Designing a minibinder against a flavin reductase

The target was a flavin reductase from Streptosporangiaceae, or possibly one domain of it, and the binder was an 84-residue miniprotein.

Target sequence: MTSPDAFRTAMSAFASGVTVVTTMDEGGKPYGFTATSFCSVSLSPPLLLVCLAQSARCYPVFASCGRFAVSMLRDGQDEVALRFADTRADKFGAGVATQTPAGLPIVDSALCGIECSIQDRYDAGDHMLLLGRVDWVHFHSGDPLIYFNRAFHRLGSVRS

Starting binder: MSGEQRRQAARLTRWAKARVAENGLEWLVAATFDDEGRWVIYLGDANDPHGTAESLTADTLAEIRRALLRWARRQKRIEEAARQ

The two are predicted to dock like this:
Amino acid sequence: MTSPDAFRTAMSAFASGVTVVTTMDEGGKPYGFTATSFCSVSLSPPLLLVCLAQSARCYPVFASCGRFAVSMLRDGQDEVALRFADTRADKFGAGVATQTPAGLPIVDSALCGIECSIQDRYDAGDHMLLLGRVDWVHFHSGDPLIYFNRAFHRLGSVRS
Amino acid sequence: MSGEQRRQAARLTRWAKARVAENGLEWLVAATFDDEGRWVIYLGDANDPHGTAESLTADTLAEIRRALLRWARRQKRIEEAARQ
């Protein structure tokens, strides 16, 4: 079987954007986590997925929520990425979030904001996959925050 | 966050990244301020892309810099022991 270190090394070779995934509990308290395990799934219907560790403190909220939002982070939002990865932090302080049309928290000035309703959830090893049906999108101009080879990067020049 | 705070945070981030690298550590680093105006450094283990981050908080620049140095020395010992 592949060692955990070999697996993590291999996965870090796949360059990705960085997302923050957010929701609220029934009382309106916001929750969120940072994810690089994001992908487009379907155009018709419009579906995406994100993955959440079952050990995450926010796991119970995401296991029962009906909706969630995704913020694709822009270049320069490294602090936001790390803030939503910190288990202890008050993630939603300092004006970091604004709201979707349905009132979910979403990262202010992210490259792209997306609101989803839950289509399905799947347990997969030590993670849960959240399959979301996209209900709303909002775009800003700019360049993405990139994660590759264990580091944050900005896009380079277009190659010919 | 104010423009001055943004510049201060950028300087601390560069300083902290250098200290982390000098200790042979592969950690993601970003500094900022919290709602109460305290200095914060977030530290993410670059070898665990799905892992959690740690944070350091202090009231002054001198204090947060000392906290970062203490963290880096401790983390270096932990990682060296794990390789033994």
């Amino acid at each position: 079987m592949t060692s955990p270190d070999a697996f993590r090394t291999a996965m870090s070779a796949f360059a990705s954007g960085v997302t923050v995934v957010t929701t609220m509990d029934e009382g309106g308290k916001p929750y969120g986590f940072t994810a690089t395990s994001f992908c487009s799934v379907s155009l018709s219907p419009p579906l995406l997925l994100v993955c959440l560790a079952q050990s995450a403190r926010c796991y119970p909220v995401f296991a029962s929520c009906g909706r969630f939002a995704v913020s694709m982070l822009r270049d320069g939002q490294d602090e936001v990425a790390l803030r939503f990865a910190d288990t202890r932090a008050d993630k939603f302080g300092a004006g970091v979030a604004t709201q979707t049309p349905a009132g979910l928290p979403i990262v202010d000035s992210a490259l792209c904001g997306i609101e989803c309703s839950i289509q399905d959830r799947y347990d997969a090893g030590d993670h849960m996959l959240l399959l979301g049906r996209v209900d709303w999108v909002h775009f800003h101009s700019g360049d993405p925050l990139i994660y590759f080879n264990r580091a944050f990067h900005r896009l380079g020049s277009v190659r010919s | 966050m104010s423009g001055e705070q943004r510049r201060q945070a950028a300087r601390l981030t560069r300083w902290a990244k250098a200290r982390v690298a000098e200790n042979g550590l592969e950690w993601l680093v970003a500094a900022t301020f919290d709602d109460e105006g305290r200095w914060v450094i977030y530290l993410g283990d670059a070898n665990d892309p799905h892992g959690t981050a740690e944070s350091l908080t202090a009231d002054t620049l001198a204090e947060i810099r000392r906290a970062l140095l203490r963290w880096a020395r401790r983390q270096k010992r932990i990682e060296e022991a794990a390789r033994q």

The site centred on a target helix carrying E79, L82 and A85 and the charged loop after it, including D86, R88 and D90. Nearby lay the target's T34 to T36 and a patch formed by Y147, R150, A151 and F152. All structures and binding outcomes here are model predictions, not experimental findings.

Trial 1 made the changes N47R+A53L, and predicted binding came out weaker than for the starting design. The binder's N47 had hydrogen-bonded to target R150, while its A53 lay against target A85 and D86. The variant had no reliable modelled pose. Leucine may have crowded that close approach, but the changes were not separated.

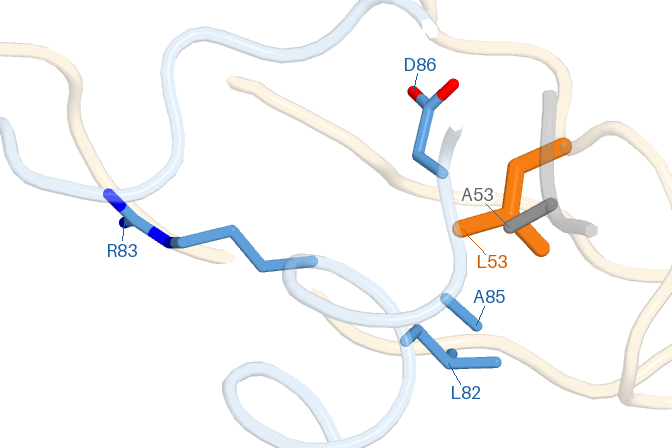
A53L near target L82, A85 and D86, with the old side chain gray, the new one orange and target residues blue. Dashes in these pictures mark polar contacts in a single prediction; only those that persist from model to model count as bonds in the text.

Trial 2 introduced L28E+V29F, and the target was predicted to find this binder a looser partner. The binder's L28, on its first strand, had nestled against target L82, A151 and F152, while V29 only grazed L82. No convincing complex emerged, plausibly because glutamate put a charge into a greasy patch.

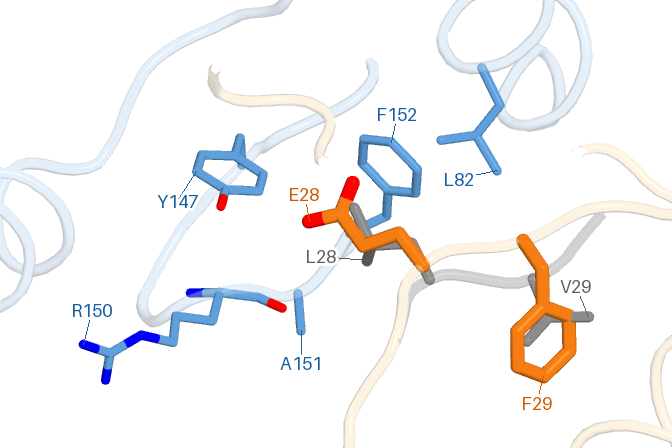
L28E+V29F overlaid on the earlier pose, near target L82, A151 and F152.

For trial 3, L28M+A30G+Y42D, the predicted direction of binding was downward. The binder's A30 had rested on target D78 and E79, and its second-strand Y42 on L82, R83 and D86. The model could not settle on a pose. Glycine can loosen a strand, and aspartate traded a broad ring for a charge near acidic D86, so there were several suspects.

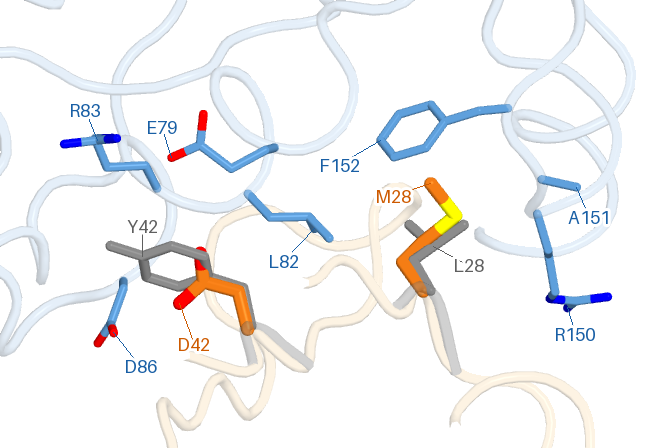
L28M+Y42D overlaid on the earlier pose, near target L82, D86 and F152.

In trial 4, Y42L+A53I appeared to impair modelled binding. Both binder positions had faced the end of the target helix and neighbouring D86, and the variant's placement was uncertain. Leucine may have covered less surface than tyrosine, or branched isoleucine may have needed more room than alanine.

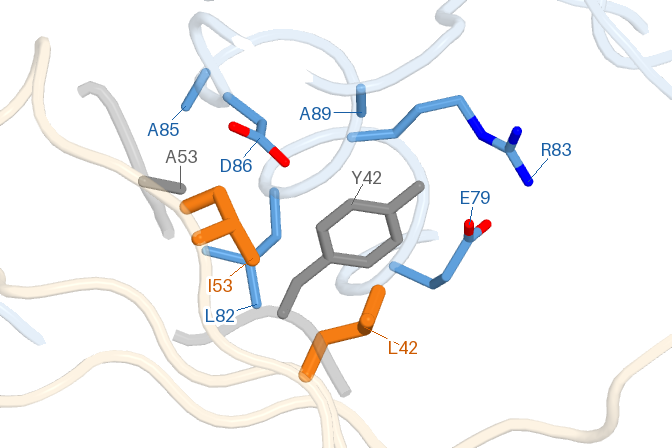
Y42L+A53I near target L82, R83, A85 and D86.

The short version for trial 5, A30K+A53K+S55T: likely worse binding in the model. The binder's S55, on its third strand, had hydrogen-bonded to target D86 and R88. Lysines might seem to suit the target's nearby acids, but no dependable pose resulted, perhaps because long side chains replaced closely packed alanines.

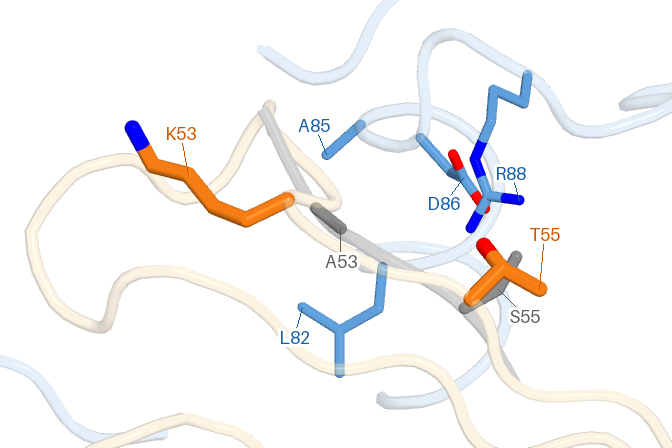
A53K+S55T overlaid on the earlier pose, near target A85, D86 and R88.

With N47R+H50E in trial 6, predicted binding came out far stronger than for the start, making this the current lead. The binder's loop residue H50 had only brushed target T36, S37 and H127. Glutamate instead lay against T34 and A35 and hydrogen-bonded to T36 and S37, backbone included, a natural role for a carboxylate.

The binder's R47 still leaned on target R150 without asparagine's hydrogen bond, and its E26 gained a salt bridge to that arginine. Binder Y42 and T52 lost contact with target D86 and T87, respectively. The bonds from E50 were a plausible source of the gain, though H50E was never tried alone.

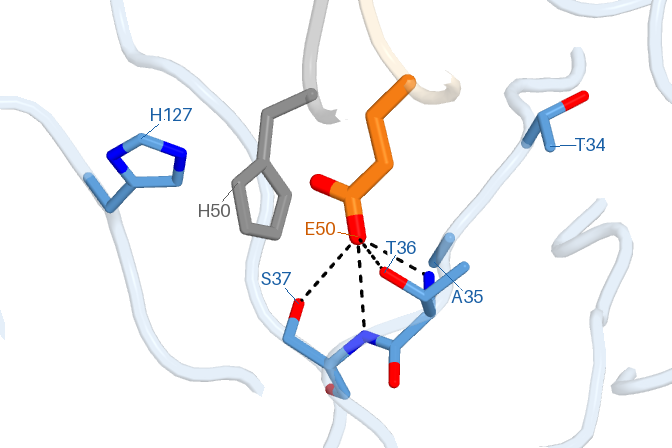
H50E near target T34, A35, T36, S37 and H127.

Trial 7 put E26V+T32H+D35W into the current lead, and the target was expected to find it a far looser partner. Valine could not keep the salt bridge to target R150. The binder's T32 had touched target E79, and its D35 had hydrogen-bonded to the backbone of A94, despite lying near acidic D90. With no trustworthy pose, the damage could not be traced to one change.

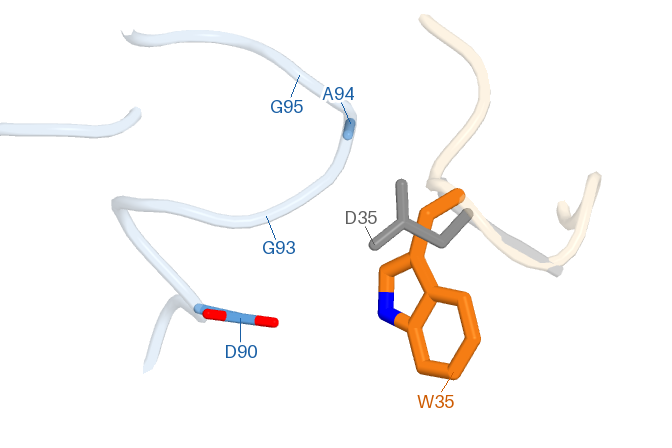
D35W overlaid on the earlier pose, near target D90, G93 and A94.

For trial 8, E26M+T52S+A53T, predicted binding moved downward. The binder's M26 touched target R150 but offered no charge to pair with it. Its S52 lost a glancing contact with target A85, while T53 added L82 to its neighbours. The extra packing apparently did not make up for the missing salt bridge.

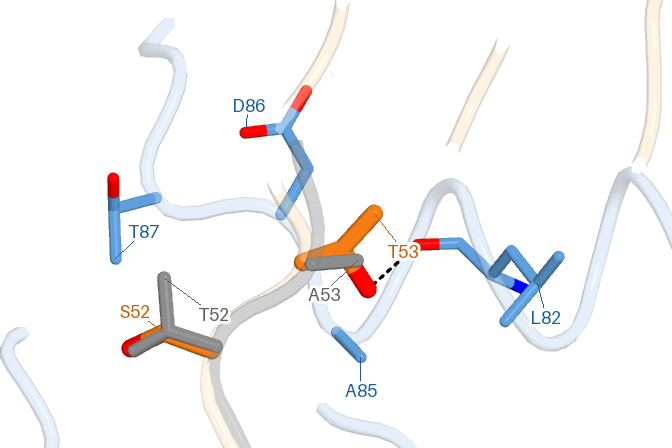
T52S+A53T near target L82, A85, D86 and T87.

In trial 9, R11E+P49F appeared to improve modelled binding, and the variant became the current lead. Binder position 11, in the first helix, made no lasting target contact either way. In the binder's loop, P49 had touched only target Y147, whereas phenylalanine also reached T34, T36, L82 and F152. Filling this largely hydrophobic hollow probably helped, even as neighbouring E50 lost its hold on target T34 and the S37 backbone.

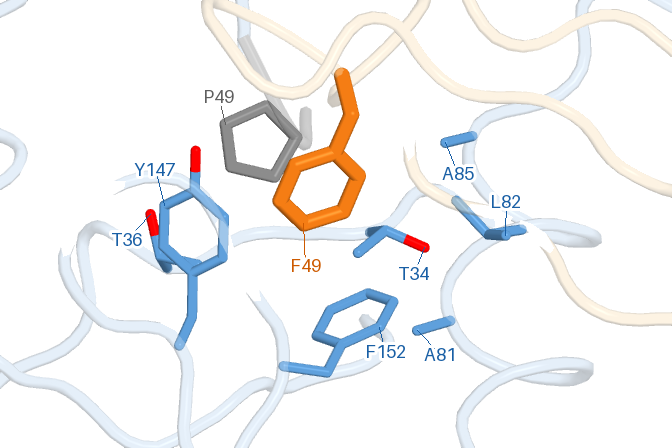
P49F among target T34, T36, L82, Y147 and F152.

The short version for trial 10, T52I+E54M: probably worse binding, as computed. The binder's I52 lost threonine's faint contact with target A85, its M54 merely skimmed D86 and R88, and its Y42 slipped off D86. The new hydrophobic side chains seemed to find nothing to bury themselves against.

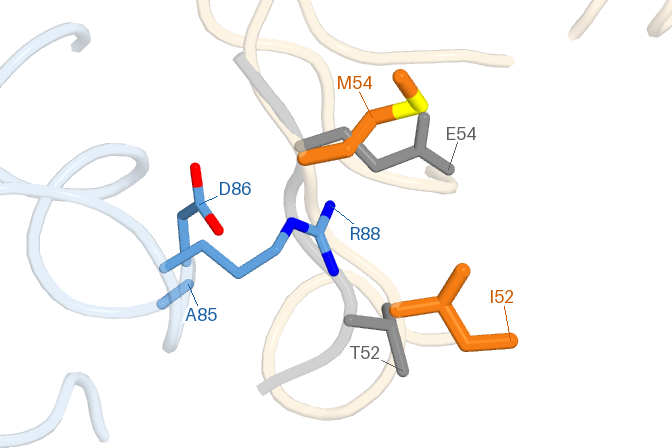
T52I+E54M near target A85, D86 and R88.

With E26K+L28M in trial 11, predicted binding came out far weaker than for the current lead. The binder's M28 kept leucine's partners and added target Y147, but its K26 no longer engaged R150. Turning a salt bridge into a pair of positive charges was the likelier cause, consistent with the other losses when E26 was replaced.

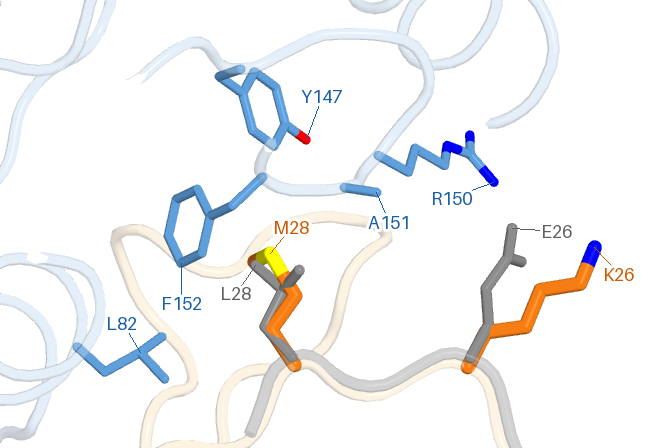
E26K+L28M near target Y147, R150, A151 and F152.

Trial 12 introduced S2T+I41L+S55H, and the target was predicted to find this a tighter partner, so it became the current lead. Binder positions 2 and 41 had no steady contact with the target before or after. The binder's H55 kept serine's hydrogen bond to target D86, added a backbone-mediated one, and lay against R88 and A89. A ring that can both bond and pack probably suited this loop, although binder Y42 and E50 lost some packing on target D86 and T36, respectively.

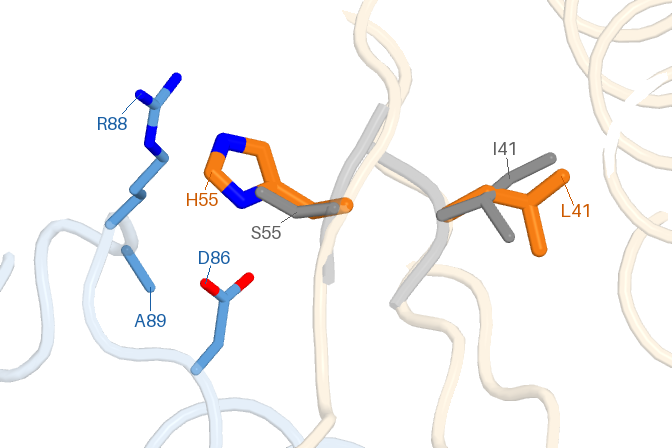
I41L+S55H, with target D86, R88 and A89.

For trial 13, A30I+F49W, the computed direction was downward. The binder's I30 added target L82 to its contacts. Its W49 reached A81 and A85 but lost T36, while its Y42 came away from A89. The contacts did not clearly explain the decline, though either larger side chain may have overfilled its space.

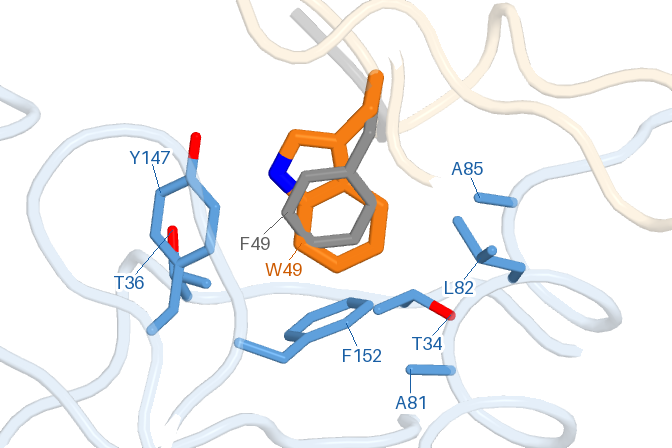
F49W among target T36, A81, L82, A85, Y147 and F152.

In trial 14, D48Q+H55Q appeared to impair predicted binding severely, leaving no credible pose. The binder's D48 had been only just in touch with target R8, whereas its H55 had been well seated against D86, R88 and A89. Flexible glutamine may have been a poor substitute for the ring, though losing the acid could also have mattered.

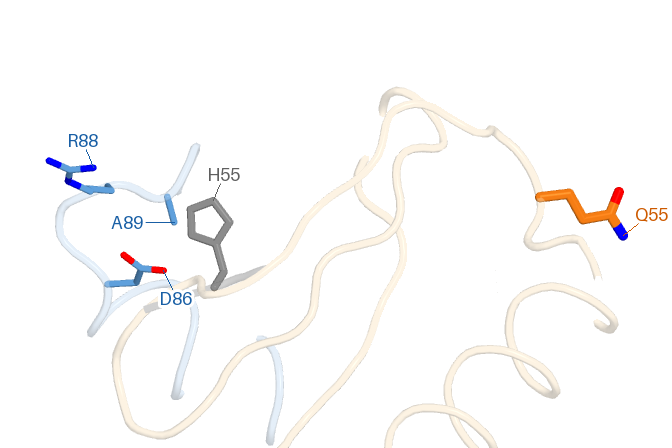
H55Q overlaid on the earlier pose, near target D86, R88 and A89.

The short version for trial 15, W27Y+E54S: likely no change in predicted binding, so the current lead stayed. Binder position 27 made no steady target contact with either ring, and position 54 only grazed target D86 with either side chain.

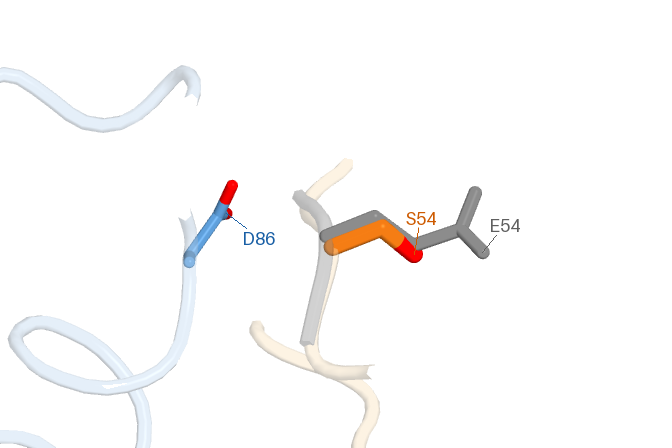
E54S beside target D86.

The best design overall came from trial 12 and carried S2T+R11E+I41L+N47R+P49F+H50E+S55H. It had a confidently modelled interface and was predicted to bind far better than the start.

Final binder: MTGEQRRQAAELTRWAKARVAENGLEWLVAATFDDEGRWVLYLGDARDFEGTAEHLTADTLAEIRRALLRWARRQKRIEEAARQ

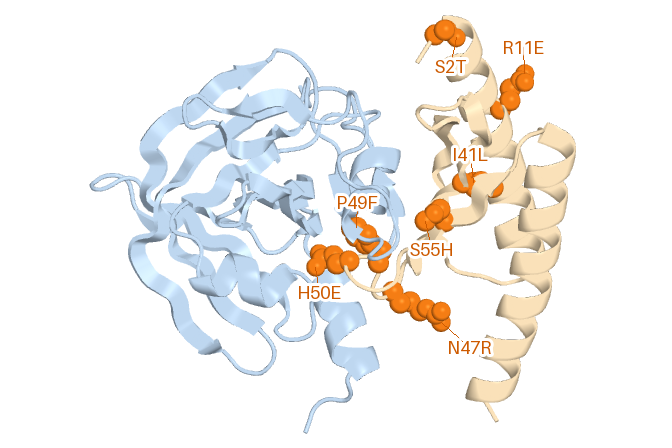
The final complex, with the target pale blue, the binder pale orange and side chains that differ from the start as orange spheres.

For this target, the predictions favored a hydrophobic core with well-matched polar contacts around it. The core used binder L28 and F49 against target L82 and F152, with F49 also reaching Y147 and binder Y42 lying across L82 and R83. Around it, they favored an acid at binder position 26 for target R150, glutamate at 50 to hydrogen-bond with T36, and histidine at 55 for D86, R88 and A89. Small alanines at binder positions 30 and 53 sat close against the target helix.

The predictions argued against removing or reversing the binder's charge at 26, putting acids at 28 or 42, enlarging 30 or 53, going up to tryptophan at 49, or adding greasy side chains at 52 and 54. Every change came with at least one other, so these preferences remain inferences about individual positions.